A helical minibinder for a bacterial histidine triad protein

A protein surface that mixes hydrocarbon with charge poses a double problem: a partner must cover the nonpolar groups without leaving the polar ones stripped of water and unpaired. The site considered here, on a bacterial histidine triad nucleotide-binding protein, is such a surface.

Target sequence: MAGSNDNIFMQIINREIPAEIVYENDTVLAFKDIEPKAPIHILIVPKRCIQDVSSCQDDDGHVLGQLILAARDLAKKFEIKEGLRLVINEGKDGGQTVAHLHVHLLAGRSFDWPPG

The starting binder had 68 residues in two helices: SAEEFIQDQKLEIKWFLGYYKNQFKKILNSPNGTIAQLKALLKEFKKQKKKFMKRMKKRLKKFLKQQQ

Computed backbone of the complex, before any changes:
């Protein structure tokens, strides 16, 4: 993976590559996935480049909380009534392809158990 | 590394083209879509494609210089 400031999600945050942005505050940005896997498929990212959950520092709790609270606010905005799934992929086995922590918000259909 | 650079470029291209593909689909699939909307989106796409290609060329030049 390239250096953390070179990744595609940083380019979207910096408006260098267009995205359909649906939520933004000082800490996080959320935008629609270009290949959605559900009727609602939104990526929620911290504006500061944190590579993954495992690389978070002890004082990143506020940022992590803001990712989850953004998902709550998006559920209200998109009127998600029947449930949602939040997914964080980490590492090769988790299917992470961008080295920038991101939460998948999936909704609008039933999701199977177990996942994957 | 060259492998990482190439993979990053593939992701950037995928996102750039995917975004515009989805914007075009919205107009084409809308009962209210118009030719004027398609022309405006095509004009914006061409403008942004030029900027995107310029950034890609700059990054490639930088990468090749670092490999010397």
């Amino acid at each position: 993976m390239a250096g953390s400031n070179d990744n595609i999600f940083m380019q979207i945050i910096n408006r260098e590559i267009p995205a359909e942005i649906v939520y933004e505050n000082d800490t996080v940005l959320a935008f629609k996935d270009i290949e959605p896997k559900a009727p609602i498929h939104i990526l929620i990212v911290p504006k500061r480049c944190i590579q993954d959950v495992s690389s978070c520092q002890d004082d990143d709790g506020h940022v992590l909380g803001q990712l989850i609270l953004a998902a709550r606010d998006l559920a209200k905005k998109f009127e998600i009534k029947e449930g949602l799934r939040l997914v964080i992929n980490e590492g090769k086995d988790g299917g992470q392809t961008v080295a920038h922590l991101h939460v998948h918000l999936l909704a609008g259909r039933s999701f199977d158990w177990p996942p994957g | 590394s060259a492998e990482e650079f190439i993979q990053d470029q593939k992701l950037e291209i995928k996102w750039f083209l995917g975004y515009y593909k989805n914007q075009f689909k919205k107009i084409l699939n809308s009962p209210n879509g118009t030719i004027a909307q398609l022309k405006a989106l095509l004009k914006e796409f061409k403008k942004q494609k030029k900027k995107f290609m310029k950034r890609m060329k700059k990054r490639l030049k930088k990468f090749l210089k670092q490999q010397q």

At each step, a script applied several edits to the best design so far, which was replaced only when a variant ranked higher. All structures and outcomes reflect a computed view of the interface, not laboratory measurement.

The first step was Glu4→Phe + Lys14→Val + Asn22→Phe. Binder Glu4 grazed the target's amino terminus, Lys14 formed a salt bridge with target Glu35, and Asn22 hydrogen-bonded to the backbone of target Ile34. The predicted effect was to reduce binding greatly. Both polar links vanished and the new side chains made little contact, so they probably offered nothing in exchange.

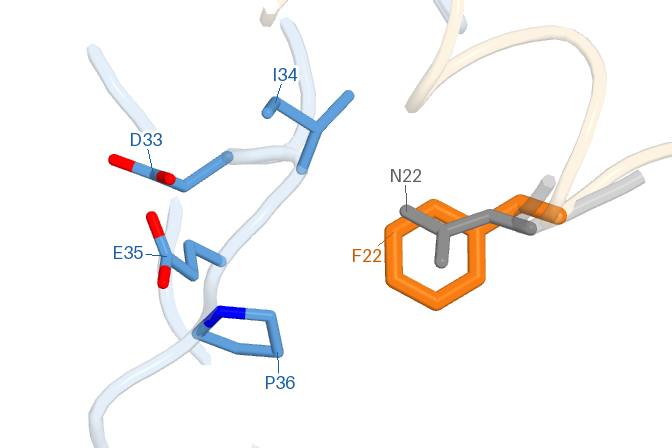
Asn22→Phe near target Ile34 and Pro36, with the old side chain gray, the new one orange and target residues blue. Here and below, any dashes link polar atoms that lie close in one sampled model; a bond that most other predictions lack is treated as absent in the text.

Next came Asp8→Asn + Lys26→Ala + Arg59→Lys. Asp8 grazed target Ala2, Lys26 paired with target Glu20 while lying near target Lys32, and Arg59 engaged target Gln11 and Glu16. The modelled complex was about as tight as before. Both salt bridges were lost, but Lys59 kept the hydrogen bond to target Gln11, and a new one from binder Gln23 to target Glu20 may have compensated.

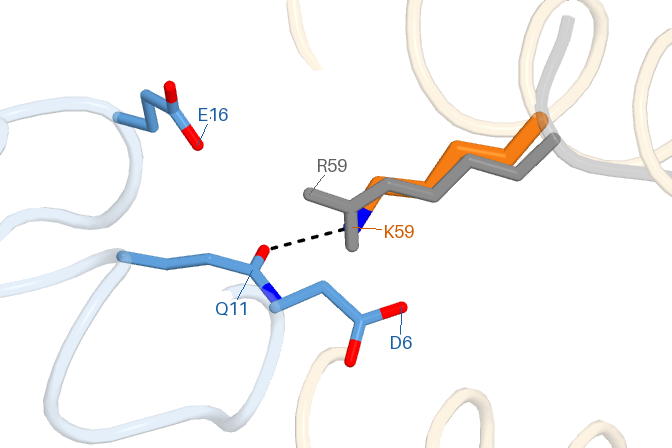
Arg59→Lys with target Asp6, Gln11 and Glu16.

In Glu4→Ile + Tyr19→Arg + Arg55→Met, the outgoing tyrosine lay across target Pro18, Ala19 and Glu20, and Arg55 hydrogen-bonded to the backbone of target Glu16. With these edits, expected binding was sharply reduced. The binder could not be placed reliably, leaving no contacts to explain the loss.

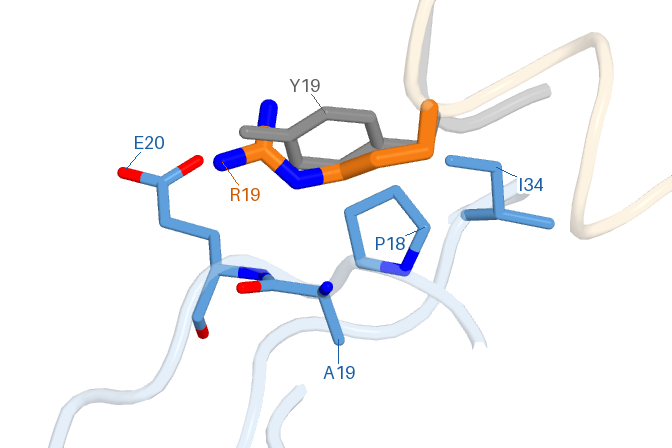
Tyr19→Arg with target Pro18, Ala19 and Glu20.

Leu11→Tyr + Glu12→His + Tyr19→Ser replaced the same tyrosine, a leucine that brushed target Thr97 and Val98, and a glutamate that hydrogen-bonded to target Gln11 and lay against target Ile17. The predicted effect was a large loss of binding. His12 gained backbone hydrogen bonds, but Ser19 reached only target Pro18, and binder Phe16 and Asn22 lost their contacts. The new bonds apparently could not offset this.

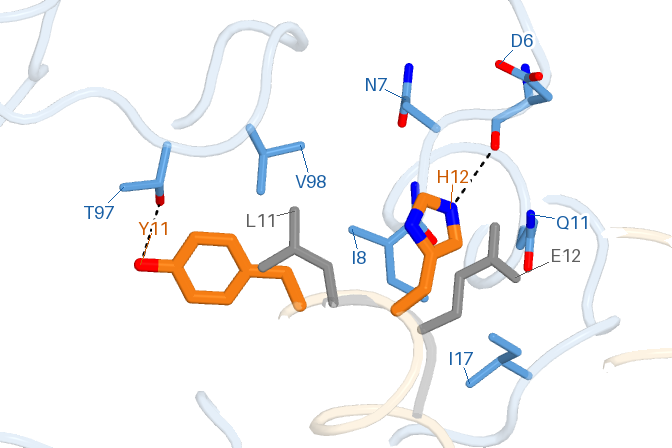
Glu12→His and Leu11→Tyr with target Asp6, Ile8, Gln11 and Thr97.

Trp15→His + Lys26→Gly + Arg59→Lys altered two salt-bridging residues and a tryptophan seated in a pocket of target Ile8, Phe9, Ile12, Phe31, Asp33, Ile34 and Leu43. The complex was predicted to be looser. His15 hydrogen-bonded to the backbone of target Pro18 but missed the pocket's phenylalanines and leucine. Since similar edits at binder positions 26 and 59 had been tolerated, the smaller, more polar ring was the likeliest cause.

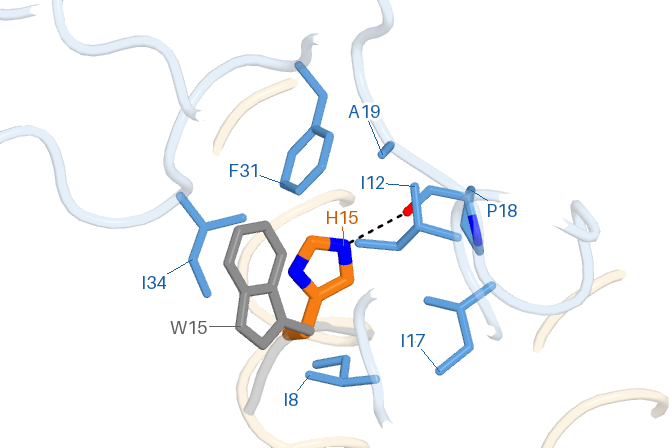
Trp15→His with target Ile8, Ile12, Pro18 and Phe31.

Glu4→Ser + Trp15→Ser + Arg55→Leu changed the peripheral glutamate, the pocket residue and the arginine on target Glu16. Computed binding was greatly reduced, and no dependable arrangement of the chains emerged. Serine was presumably too small and polar for the pocket, though losing the arginine may also have mattered.

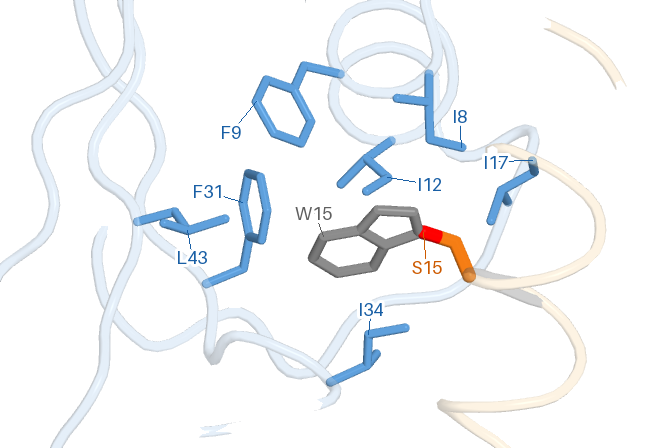
Trp15→Ser, laid onto the earlier design's pose, with target Phe9, Phe31 and Leu43.

The next step was Glu12→Ala + Arg59→Lys + Leu60→Val. Glu12 and Arg59 both hydrogen-bonded to target Gln11, whereas Leu60 had no lasting target contact. The predicted effect was to improve binding, and this became the best design so far. Lys59 formed a salt bridge with target Asp6, Leu11 settled against target Ile8, and Ala12 made only light contact. Removing a carboxylate from beside the target's isoleucines may have lowered the cost of shedding water, but no edit was isolated.

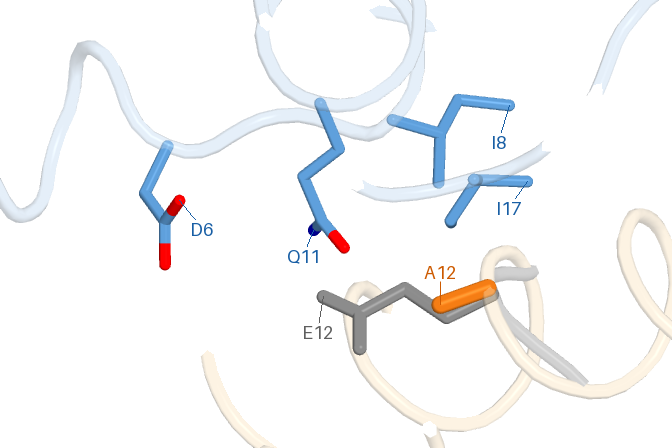
Glu12→Ala with target Ile8, Gln11 and Ile17.

On that background came Trp15→Phe + Phe16→Tyr + Gln66→Asn. Trp15 now also hydrogen-bonded to the backbone of target Pro18, Phe16 rested on that proline, and Gln66 was free of the target. The modelled complex was looser. Phe15 lacked the hydrogen bond and missed target Phe31 and Leu43, while Tyr16 only skimmed the proline. Either could have been responsible.

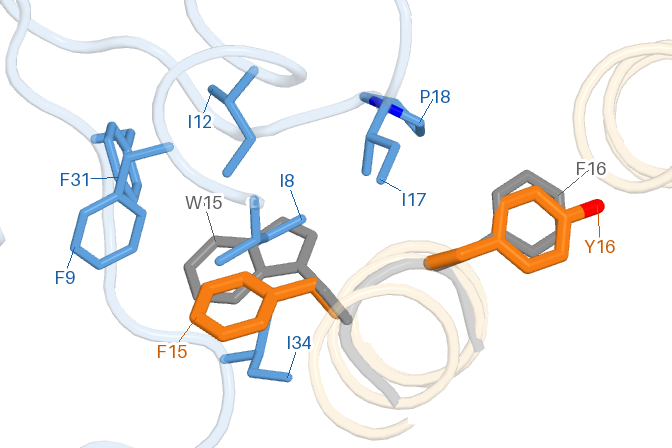
Trp15→Phe and Phe16→Tyr with target Ile12, Pro18 and Phe31.

Leu28→Ile + Val60→Leu + Gln66→Glu involved residues without persistent target contacts. Predicted binding was maintained, probably because the replacements also stayed clear of the interface.

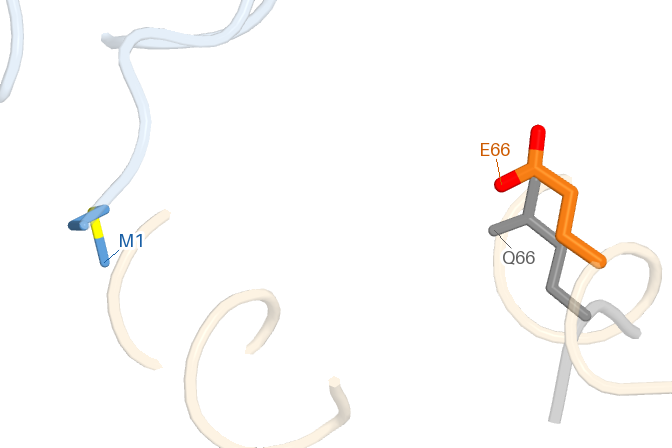
Gln66→Glu with target Met1.

In Gln23→Glu + Phe52→Met + Lys59→Glu, the glutamine grazed target Glu20, the phenylalanine covered target Ile17, and the lysine paired with target Asp6. The computed effect was to weaken binding. Each new glutamate faced a target carboxylate, and Met52 lost the isoleucine, suggesting both repulsion and poorer packing.

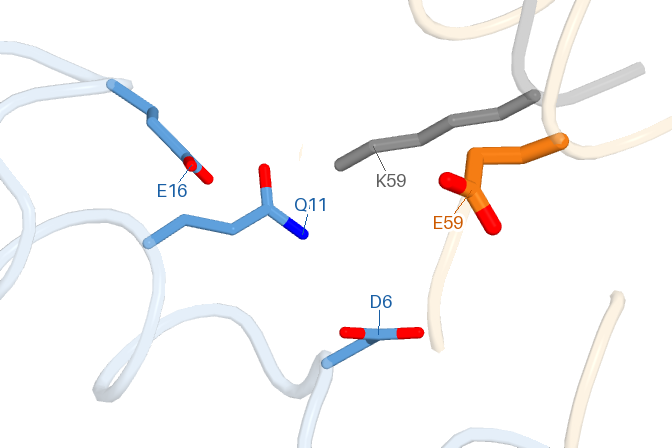
Lys59→Glu with target Asp6, Gln11 and Glu16.

Asp8→Tyr + Phe52→Leu + Gln66→Glu replaced an aspartate that now brushed target Ile8, the ring on target Ile17 and the free glutamine. The predicted complex was essentially no tighter or looser. Tyr8 lay against target Ser4, Asp6 and Asn7, while Leu52 scarcely reached the isoleucine. These changes may have been minor or may have cancelled.

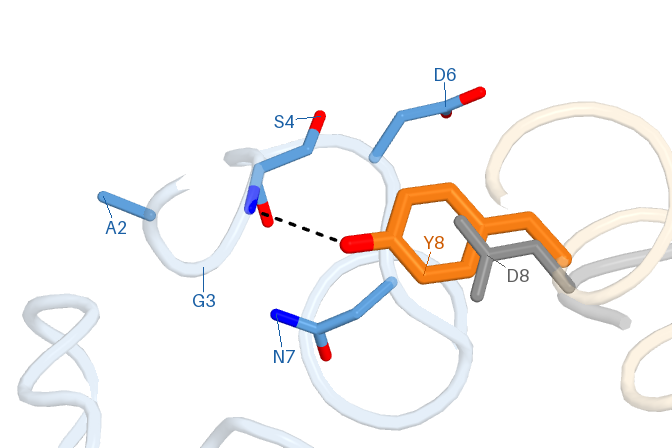
Asp8→Tyr with target Ser4, Asp6 and Asn7.

Trp15→Leu + Gly18→Leu + Tyr19→Phe changed the pocket residue, a glycine close to target Ile34 and the tyrosine over target Pro18. Expected binding fell steeply. Leu15 packed only against target Ile8, Phe19 lost target Glu20, and although Leu18 met target Ile34 and Glu35, binder Asn22 lost its hydrogen bond. An underfilled pocket probably contributed.

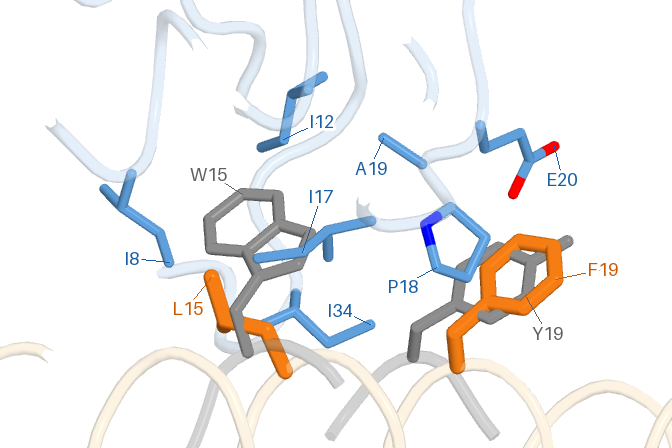
Trp15→Leu and Tyr19→Phe with target Ile8, Pro18 and Glu20.

Asp8→Thr + Tyr19→Asp + Lys26→Tyr replaced the lightly engaged aspartate and two partners of target Glu20. The predicted effect was to reduce binding. Thr8 made glancing contacts, Asp19 retained only target Pro18, and Tyr26 found no partner. A short acid seemed ill suited to covering a loop that was itself acidic.

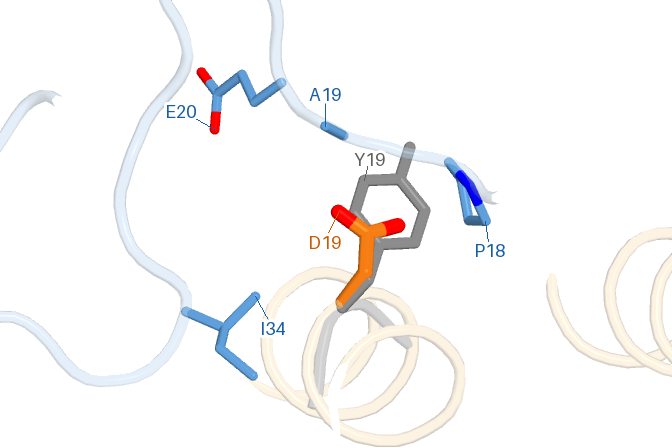
Tyr19→Asp with target Pro18, Ala19 and Glu20.

Phe52→Met + Arg55→His + Lys59→Gln changed the second helix where it met target Ile17, Glu16 and Asp6, respectively. The modelled complex was looser. None of the replacements made more than slight contact, suggesting that this helix had given useful support.

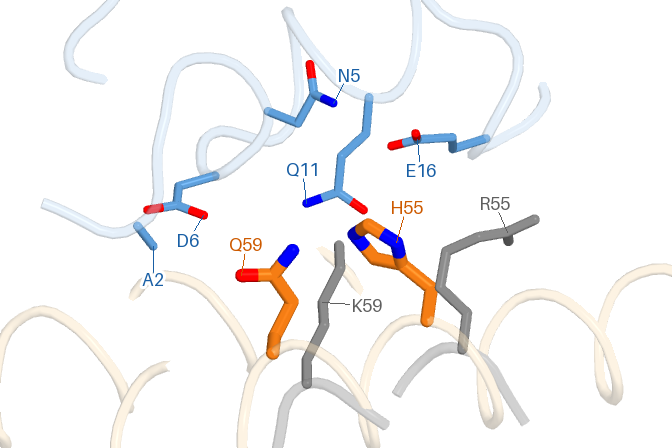
Lys59→Gln and Arg55→His with target Asp6, Gln11 and Glu16.

In Asp8→Asn + Leu11→Asp + Lys21→Arg, the first two residues adjoined target Ile8, and the lysine had no regular partner. Predicted binding was enhanced, and all three edits were carried forward. Arg21 hydrogen-bonded to the backbone of target Ile34, Asp11 stayed against target Ile8, and Lys59 traded its bond to target Gln11 for packing on target Asp6. Arginine's longer reach was a plausible, unisolated cause.

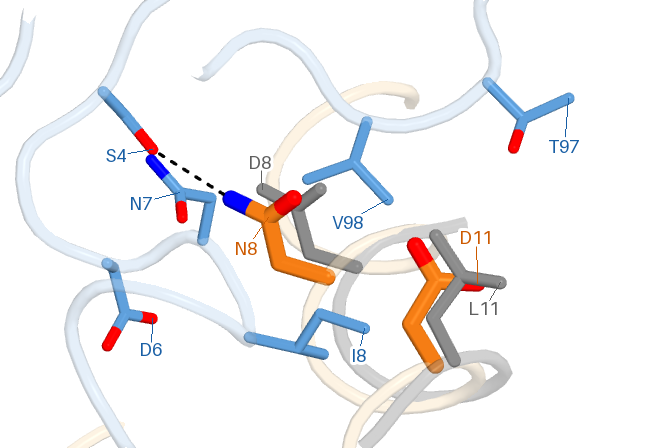
Asp8→Asn and Leu11→Asp with target Asp6, Ile8 and Thr97.

Phe16→Met + Tyr19→Met + Lys26→His replaced both rings on target Pro18 and the lysine paired with target Glu20. The computed effect was to reduce binding. The methionines touched the same residues as the rings had, and the salt bridge disappeared. Because that bridge had been dispensable earlier, flexible chains were perhaps poorer covers for the loop than flat rings.

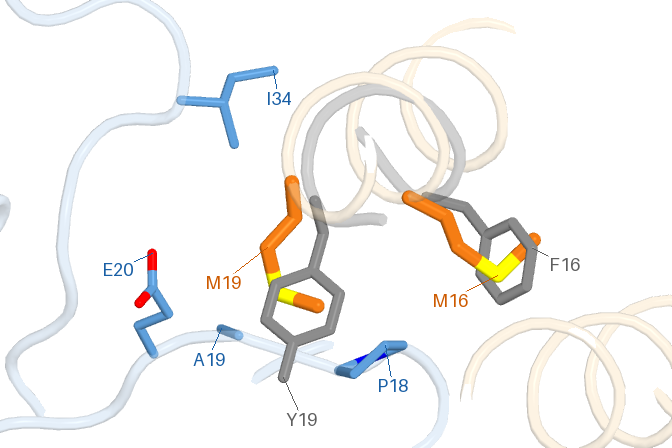
Tyr19→Met and Phe16→Met with target Pro18, Ala19 and Glu20.

In Lys49→Leu + Phe52→Leu + Met53→Ile, only the phenylalanine had steadily touched the target, at Ile17. The complex was predicted to be tighter, and the variant became the best design so far. Leu52 merely grazed that isoleucine and the other two remained unengaged, so the contacts did not explain the gain.

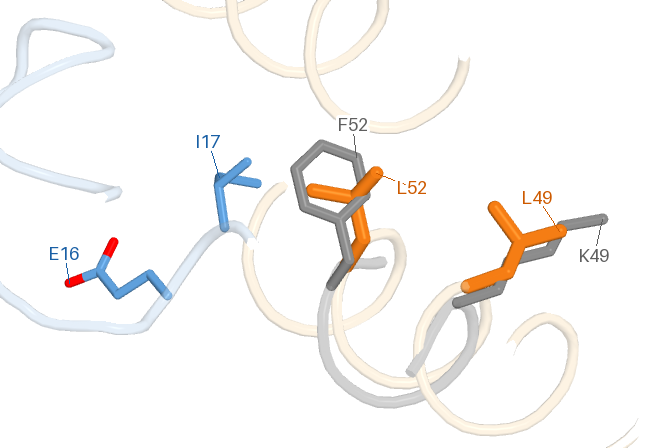
Phe52→Leu and Lys49→Leu with target Glu16 and Ile17.

Ala12→Pro + Tyr19→Lys + Lys59→Arg changed an alanine now resting on target Ile17, the loop-covering tyrosine, and a lysine bridging target Asp6 and Glu16. Expected binding was greatly reduced, and the binder had no reliable placement. Proline may have disrupted the helix, compounding the loss of the ring.

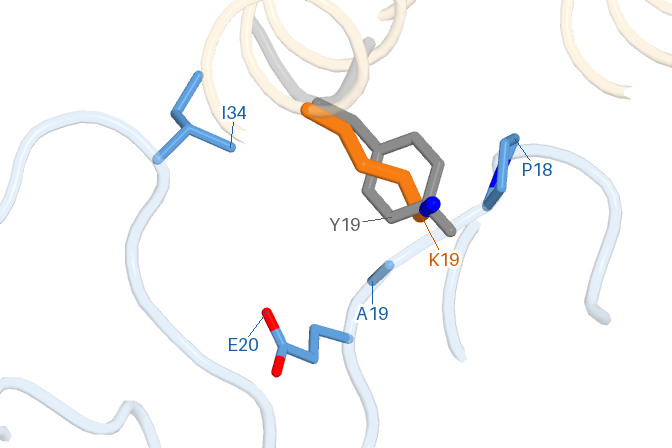
Tyr19→Lys with target Pro18, Glu20 and Ile34.

Ala12→Val + Tyr19→Gln + Phe63→Tyr altered the same alanine and tyrosine, along with a phenylalanine off the interface. The predicted effect was a large reduction in binding. Val12 touched target Ile8 and Ile17, Gln19 touched target Pro18 and Ile34, binder Phe16 left the proline, and Lys59 lost target Glu16. Added bulk or the missing ring may have shifted the binder.

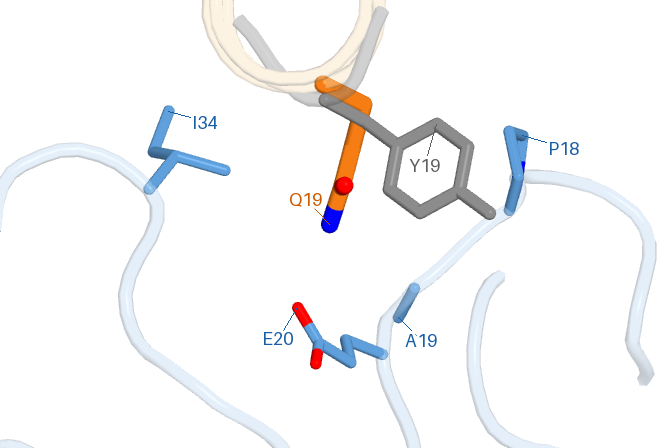
Tyr19→Gln with target Pro18, Glu20 and Ile34.

The best design overall therefore carried Asp8→Asn + Leu11→Asp + Glu12→Ala + Lys21→Arg + Lys49→Leu + Phe52→Leu + Met53→Ile + Arg59→Lys + Leu60→Val. It was predicted to bind far better than the start, with a confidently modelled interface.

Its sequence: SAEEFIQNQKDAIKWFLGYYRNQFKKILNSPNGTIAQLKALLKEFKKQLKKLIKRMKKKVKKFLKQQQ

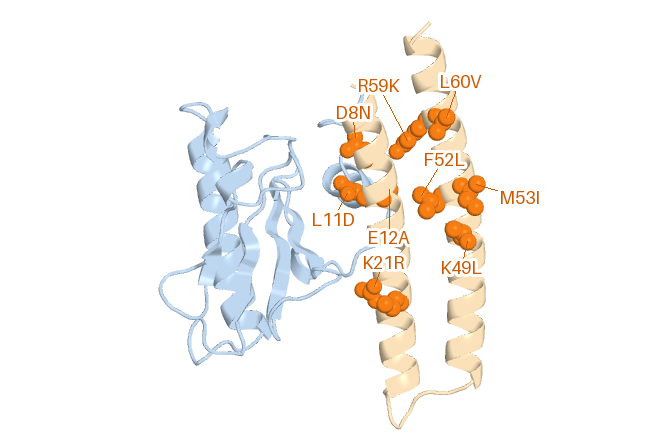
The final complex, with the target pale blue, the binder pale orange and side chains that differ from the start as orange spheres.

Because edits always came in groups, the preferences at single positions remain inferences. The predictions favored an aromatic center on the binder's first helix: Trp15 filling the pocket lined by target Ile8, Phe9, Ile12, Phe31, Ile34 and Leu43, with Phe16 and Tyr19 covering the target's Pro18 loop. Every variant that replaced one of these fared worse, even with another aromatic residue. Beside them, small, uncharged Ala12 appeared to suit target Ile17.

Around this center, the predictions favored hydrogen-bond donors for the target backbone, with binder Arg21 and Asn22 at target Ile34 and binder Arg55 at target Glu16. They also favored positive charge opposite the target's acids, with Lys14 facing target Glu35 and Lys59 facing target Asp6 and Glu16. The Lys26 salt bridge seemed dispensable, and binder position 52 accepted leucine. What they disfavored was a smaller pocket residue, loss of the rings over the proline, and acids at binder positions 23 and 59, facing the target's own carboxylates.